# Mutations in an antibody Fv directed at ModE

The target was ModE, a DNA-binding transcriptional regulator from Bacillota, in a sequence that may represent a single domain. The binding site lay mostly on helices, with adjoining strand and loop residues.

Target sequence: MKSYLPKRFDFRVRVFMEEPDFGKGVAQLLSLTREKGSLSAAYKSMGMAASKAWKILNRAEADLGVKLVERKSGGKQGGGSHLTPEGEDILNRYENFQKEVAEAVKRSFIKNFGNSGES

Starting antibody Fv: VH: EVQLVQSGAEVKKPGASVKVSCKASGYDIDFDYHHWVRQAPGQGLEWIGYIRLFYGTTTYRRKFQGRVTMTADTSTSTVYMELSSLRSEDTAVYYCARSDFDPNSPRRFDYWGQGTLVTVSS VL: DVQVTQSPSSLSASVGDRVTITCRSSQSLLYSNGKNYLSWYLHKPGKAPQLLIYEASSRASGVPDRFSGSGSGTDFTLTISSLQPEDFATYYCQQGYITPRTFGQGTKVEIK

In silico complex, binder last:
């Protein structure tokens, strides 16, 4: 009998109030904005056009009813961006949720598609 | 318990490449940040960059852009750093280090590998 | 890039002494959530760095009470209240506010 050994899985989880406008793409944009101090640097590192970045951000903000990013005023160093407290909170909740779901999915994958190991 | 175990010391000639491994145990490498930090003889600590598998993201310090590549293999729980076009000033101990994905964790290095000496000499 | 600068570069001290090391950042490390993203590490030759303090003042797990951190914004201090033999090492501050992560130049604490 031939063994069936799939090597990997994939899944997608979104979080929303009314519309499914907060997912991995928005979360990645927020995470990189936090790390780089700049929304522009974040979307450029994703290879994302500015118009797309603003569109997905605006849709997520509209669905959630909160601002997620705010500008940091310029000066000698120039301007930048950071997450609002709400943006931090939602990003943290999303990433924790994703980790917990991924752990459950991994257990299910191994149980149902893993090798027929004796243990 | 969280552990990071790195590959052994390497001796390389100028112009070569080196690939250092960092095997993680006690956690799933998908969500945490995995950084690389080096220390040249007589110098302080220098951050090279990180990889985060969840988003498929790498971020490199500008001076290493174009010469460094960070990758990972989730099936072996191993992260890698490859540095190309080696020069004598790349002689250093190279550390991998973890940041938890908790919102405050990406900003500190709570677990470190033992270090890998890379010597670049003619 | 955010730069951090330590003072002093080195010092000599005896067991039991109070030691103070300062770290100054080129910009504020106080984030919108009220946290200061400044960490302190201990580093001995032949060993990996060890996290002592994160978020300016929070002690990492297993770190003795004699280590304390303080400060906010651009000015931060690591204090060792009573120096022990195992504390002779090089100490680094590190900003975690944004990338690239940057370290201070180090402060070597030597036995007198």
């Amino acid at each position: 009998m031939k063994s069936y050994l799939p090597k990997r899985f994939d899944f997608r989880v979104r979080v929303f109030m009314e519309e499914p406008d907060f997912g991995k793409g928005v979360a990645q944009l927020l995470s990189l904005t936090r790390e780089k101090g700049s929304l522009s640097a974040a979307y450029k590192s994703m290879g994302m056009a500015a118009s797309k970045a603003w569109k997905i951000l605006n849709r997520a903000e509209a669905d959630l009813g909160v601002k997620l990013v705010e500008r940091k005023s310029g000066g000698k160093q120039g301007g930048g961006s950071h997450l609002t407290p709400e943006g931090e909170d939602i990003l943290n909740r999303y990433e924790n949720f994703q980790k917990e779901v991924a752990e459950a999915v991994k257990r299910s994958f191994i149980k149902n598609f893993g090798n027929s190991g004796e243990s | 318990e969280v552990q990071l175990v790195q590959s052994g010391a390497e001796v390389k000639k100028p112009g070569a490449s080196v690939k250092v491994s960092c095997k993680a145990s006690g956690y799933d490498i998908d969500f945490d940040y995995h950084h690389w930090v080096r220390q040249a003889p007589g110098q302080g600590l220098e951050w090279i960059g990180y990889i985060r598998l969840f988003y498929g993201t790498t971020t490199y310090r500008r001076k290493f852009q174009g010469r460094v590549t960070m990758t990972a293999d989730t099936s072996t729980s191993t992260v890698y750093m490859e540095l190309s076009s080696l020069r004598s000033e790349d002689t250093a101990v190279y550390y991998c280090a973890r940041s938890d994905f908790d919102p405050n964790s990406p900003r500190r290095f709570d677990y470190w590998g033992q270090g890998t000496l890379v010597t670049v000499s003619s | 890039d955010v730069q951090v600068t330590q003072s002093p570069s080195s010092l000599s001290a005896s067991v039991g002494d109070r030691v103070t090391i300062t770290c100054r950042s080129s910009q504020s490390l106080l984030y919108s959530n009220g946290k200061n993203y400044l960490s302190w590490y201990l580093h001995k030759p032949g060993k990996a760095p060890q996290l002592l303090i994160y978020e300016a003042s929070s002690r990492a797990s297993g770190v003795p009470d004699r280590f304390s951190g303080s400060g906010s914004g651009t000015d931060f201090t690591l204090t060792i209240s009573s120096l022990q033999p195992e504390d002779f090492a090089t100490y680094y501050c590190q900003q975690g506010y944004i990338t690239p992560r940057t370290f201070g130049q180090g402060t070597k604490v030597e036995i007198k």

All structures and binding effects described here were inferred by computation, not observed in experiments. Residues were numbered sequentially along each chain, without an antibody numbering scheme. Each step was compared with the parent sequence, meaning the best design up to that point.

## Step 1: heavy Phe31Asp

The takeaway for heavy Phe31Asp was that predicted binding deteriorated sharply. In CDR-H1, the phenylalanine had rested against target Gln98, Lys99 and Ala102. The variant could not be placed reliably, so its contacts were unknown. A small, charged aspartate was probably a poor replacement for a ring covering the nonpolar parts of these residues, even with a lysine nearby.

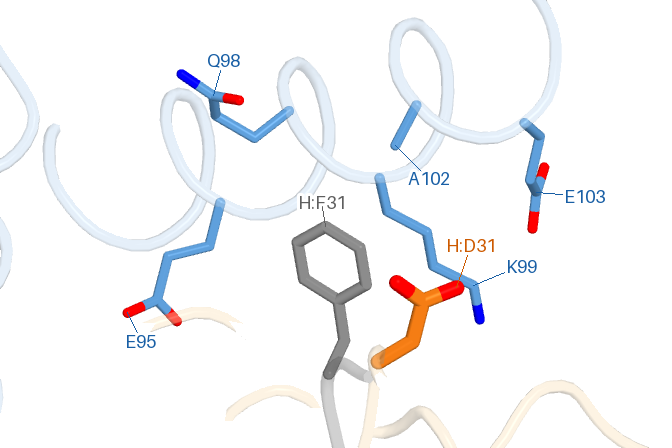
Heavy Phe31Asp overlaid on the parent's pose, with the old side chain gray, the new one orange, and target residues including Gln98, Lys99 and Ala102 blue. In every panel, a dashed line is a polar contact in that particular model; only those that persist from model to model count as bonds in the text.

## Step 2: heavy Arg52Leu

With heavy Arg52Leu, the modelled hold on the target became much looser. This CDR-H2 arginine had formed a hydrogen bond to target Ser31 and a salt bridge with target Glu95. Leucine could supply neither, which plausibly explained the loss, although no dependable structure of the mutant complex emerged.

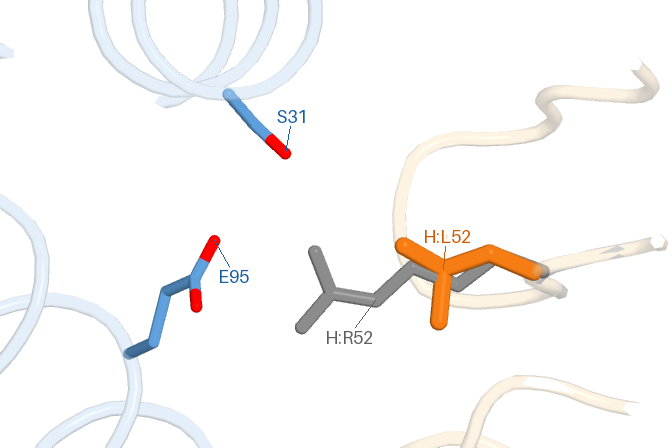
Heavy Arg52Leu overlaid on the parent's pose, beside target Ser31 and Glu95.

## Step 3: heavy Tyr55Thr

There was reason to expect that heavy Tyr55Thr made binding far weaker. The CDR-H2 tyrosine had lain against target Lys24, Ala27, Gln28, Ser31 and Glu95, also hydrogen-bonding to that glutamate. The variant's binding position was uncertain, but threonine, despite keeping a hydroxyl, was presumably too short to span this surface.

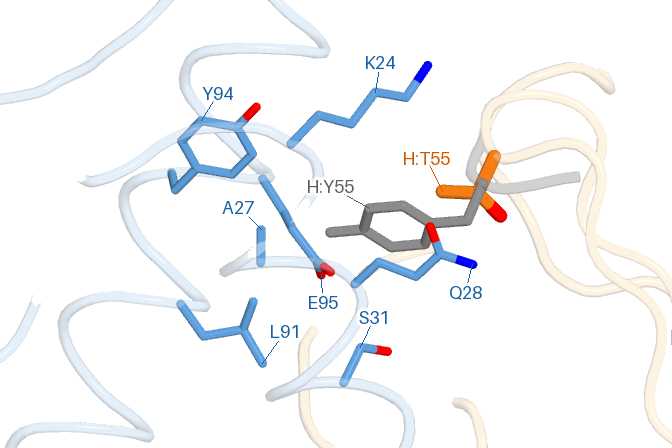
Heavy Tyr55Thr overlaid on the parent's pose, among target residues including Lys24, Gln28 and Glu95.

## Step 4: heavy Thr57Val

Heavy Thr57Val was predicted to bind more tightly than the parent sequence, still the starting design. In CDR-H2, threonine had only grazed target Gln28 and Leu32, whereas valine settled against the leucine. Exchanging a hydroxyl for a methyl preserved the branched shape and probably suited this hydrophobic neighbor better. The mutation was carried forward.

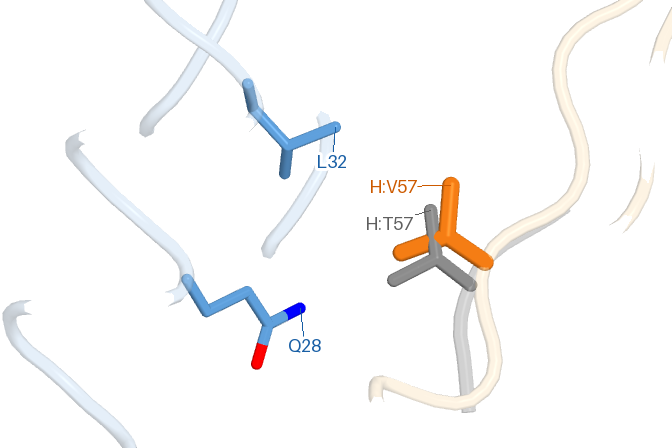
Heavy Thr57Val beside target Gln28 and Leu32.

## Step 5: heavy Tyr50Asn/Pro103Ser and light Gln27His

For heavy Tyr50Asn/Pro103Ser with light Gln27His, the upshot was a large deterioration in computed binding. Heavy Tyr50 in CDR-H2 had leaned on target Glu35, and asparagine made a hydrogen bond there instead. Heavy Pro103 had brushed target Asn92, and light Gln27 target Lys72 and Gln77; neither replacement kept a stable contact.

Elsewhere, light Ile98 shifted from target Glu35 to Gly37, and heavy Thr59 gained a hydrogen bond to target Lys36. Losing aromatic packing or proline's rigidity may have mattered, but no single mutation could be blamed. None was retained.

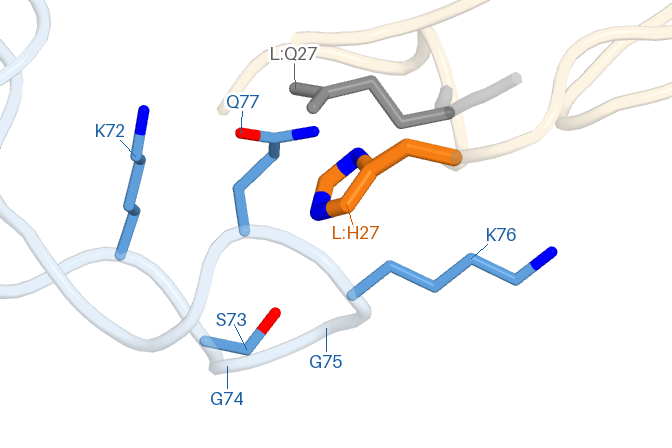
Light Gln27His beside the target segment from Lys72 to Gln77.

## Step 6: heavy Phe31Lys/Val57Tyr and light Asn33Leu

The change to heavy Phe31Lys/Val57Tyr and light Asn33Leu loosened the predicted hold. Heavy Lys31 lost the ring's packing and only skimmed target Ala102. Heavy Tyr57 stayed against target Leu32 and added a hydrogen bond to target Ser31. In CDR-L1, light Leu33 turned a marginal contact with target Glu88 into packing against target Pro85, Glu88 and Asp89, while light Tyr97 lost its hydrogen bond to target Lys72.

New contacts thus did not guarantee improvement. Removing heavy Phe31 was a plausible cause, given step 1, but was not isolated here. The parent sequence stood.

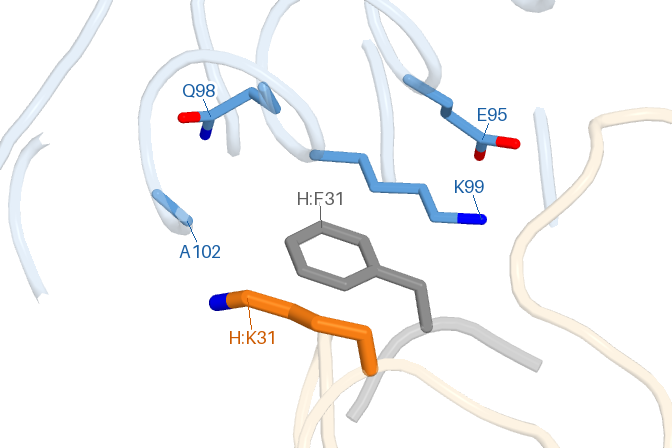
Heavy Phe31Lys beside target Glu95, Gln98, Lys99 and Ala102.

## Step 7: light Arg101Tyr

Light Arg101Tyr was expected to make binding neither stronger nor weaker. The CDR-L3 arginine's salt bridge with target Glu35 gave way to a faint tyrosine contact. Heavy Arg107, however, formed its own bridge to that glutamate, and light Gln27 gained a hydrogen bond to target Lys72, perhaps compensating. The mutation was not adopted at this step.

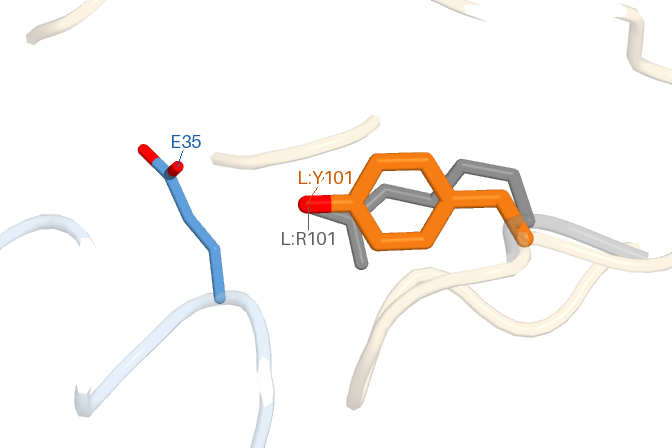
Light Arg101Tyr beside target Glu35.

## Step 8: heavy Pro106Gly

In the models, heavy Pro106Gly was probably tighter than the parent sequence. The CDR-H3 proline had pressed against target Glu35, which glycine scarcely reached, so the contacts did not explain the gain. Glycine's greater backbone freedom may have let the loop settle more favorably. It joined heavy Val57 in the parent sequence.

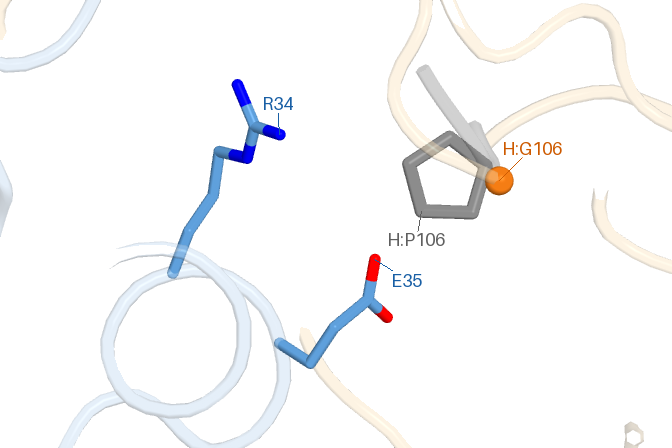
Heavy Pro106Gly beside target Arg34 and Glu35.

## Step 9: heavy Asp102Trp and light Ile98Leu/Arg101Tyr

The takeaway for heavy Asp102Trp with light Ile98Leu/Arg101Tyr was that predicted binding improved. In CDR-H3, aspartate had hardly met target Asn92 and Asn96, whereas tryptophan's broad ring lay against both. Light Leu98 kept isoleucine's contact with target Lys36 but not with target Glu35, and light Tyr101 again gave up the salt bridge. Heavy Tyr50 replaced heavy Tyr33 as a hydrogen-bond partner of that glutamate.

The added ring surface offered a plausible explanation, although this step alone could not apportion credit. All three mutations were carried forward.

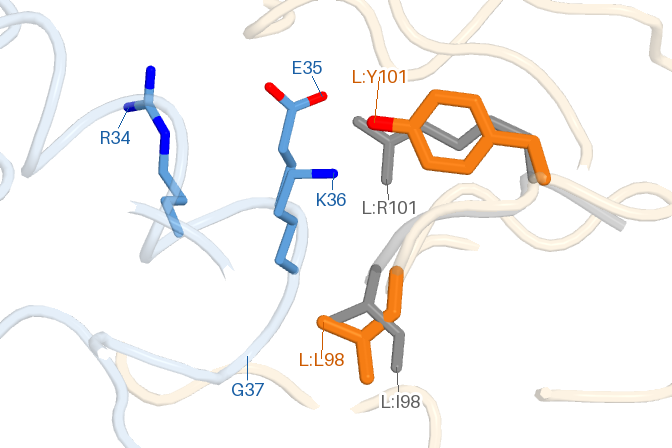
Light Ile98Leu/Arg101Tyr beside target Arg34, Glu35, Lys36 and Gly37.

## Step 10: light Leu98Gln

Light Leu98Gln left the modelled hold neither tighter nor looser. This CDR-L3 position exchanged packing against target Lys36 for a hydrogen bond to target Lys72. Amid other contact shifts, the polar interaction apparently served about as well as the nonpolar one. Leucine remained.

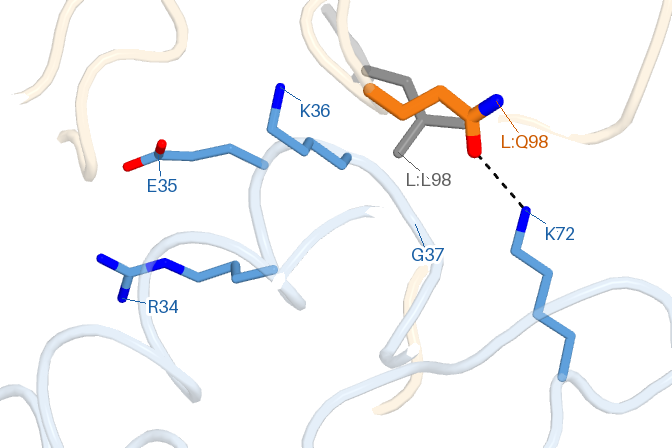
Light Leu98Gln among target residues including Lys36 and Lys72.

## Step 11: heavy Trp102Tyr

There was reason to expect similar binding after heavy Trp102Tyr. Tyrosine covered target Asn92 and Asn96 as tryptophan had, suggesting that a smaller aromatic ring sufficed against these amide side chains. The parent sequence was kept.

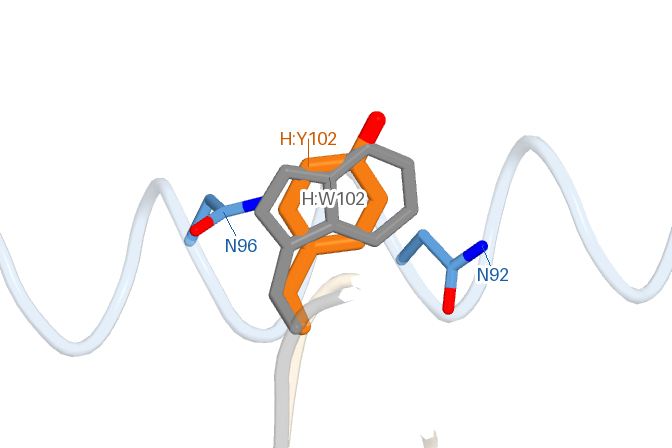
Heavy Trp102Tyr beside target Asn92 and Asn96.

## Step 12: heavy Trp102Arg

Heavy Trp102Arg was probably indistinguishable from the parent sequence in computed binding. Arginine replaced the ring packing with a hydrogen bond to target Asn96, and the backbone of heavy Pro103 gained one to target Arg34. Aromaticity therefore seemed dispensable if the side chain could still engage this patch. Tryptophan stayed.

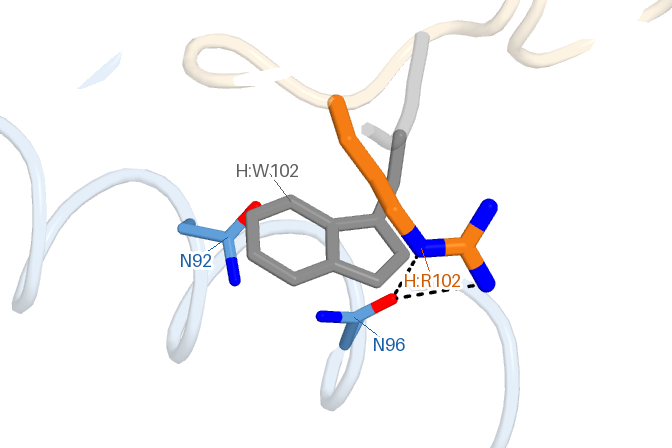
Heavy Trp102Arg beside target Asn92 and Asn96.

## Step 13: heavy Trp102Asp

For heavy Trp102Asp, the upshot was that predicted binding deteriorated. Packing against both target asparagines dwindled to a glancing contact with Asn92. This reversion isolated one mutation from step 9 and supported a contribution from tryptophan, which was retained. Since tyrosine and arginine had also served, aspartate's short reach, and possibly its negative charge, seemed responsible.

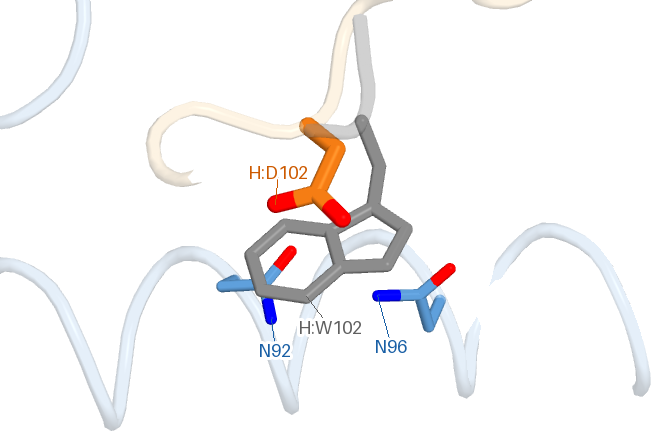
Heavy Trp102Asp beside target Asn92 and Asn96.

## Step 14: light Tyr101His

With light Tyr101His, the predicted hold stayed about the same. Tyrosine had only grazed target Glu35, and histidine made no persistent target contact. Together with step 7, this suggested that the interface depended little on this side chain. The parent sequence was unchanged.

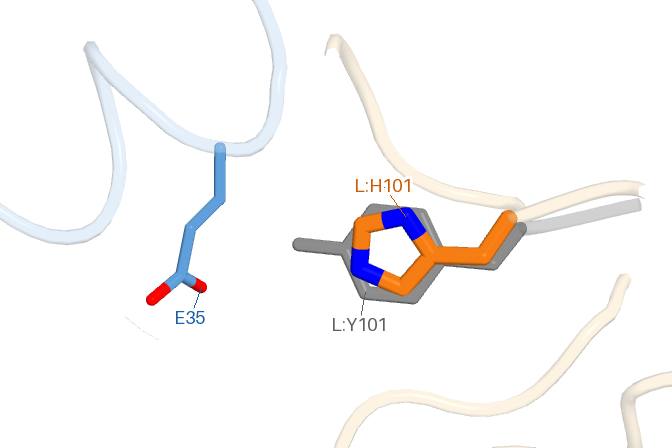
Light Tyr101His beside target Glu35.

## The resulting design

The best design combined heavy Thr57Val/Asp102Trp/Pro106Gly with light Ile98Leu/Arg101Tyr. Its predicted binding was far better than that of the starting design, and its interface was modelled with confidence.

Final sequence: VH: EVQLVQSGAEVKKPGASVKVSCKASGYDIDFDYHHWVRQAPGQGLEWIGYIRLFYGVTTYRRKFQGRVTMTADTSTSTVYMELSSLRSEDTAVYYCARSDFWPNSGRRFDYWGQGTLVTVSS VL: DVQVTQSPSSLSASVGDRVTITCRSSQSLLYSNGKNYLSWYLHKPGKAPQLLIYEASSRASGVPDRFSGSGSGTDFTLTISSLQPEDFATYYCQQGYLTPYTFGQGTKVEIK

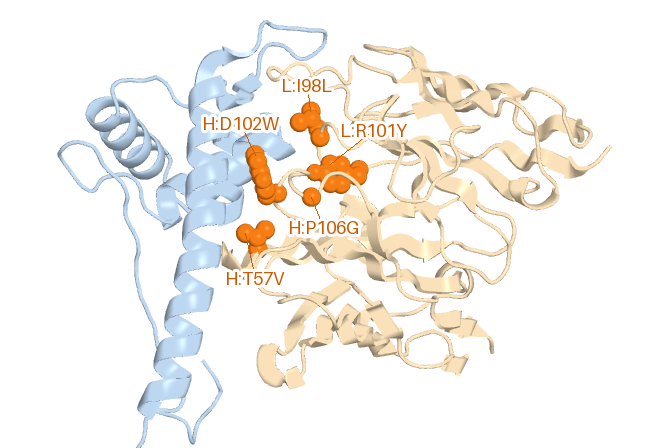
The whole complex, with the target pale blue, the binder pale orange, and side chains differing from the start shown as orange spheres.

## What ModE asked of a binder

The predictions favored aromatic side chains against the target's helices: heavy Phe31 at target Gln98, Lys99 and Ala102, and heavy Tyr55 between target Lys24 and Glu95. Beside them, heavy Arg52 supplied a positive partner for that glutamate. Heavy Phe54 and Phe101 added packing, while light Tyr31, Ser32 and Thr99 hydrogen-bonded to the target backbone, although these five were never varied.

The models also preferred hydrophobic valine at heavy 57 against target Leu32, glycine at heavy 106, and a large side chain at heavy 102 that could reach target Asn96. Light 98 and 101 tolerated different chemistries. The predictions argued against aspartate at heavy 31 or 102, leucine at heavy 52 and threonine at heavy 55. Replacing heavy Tyr50 or Pro103 also warranted caution, though only on the evidence of a combined change.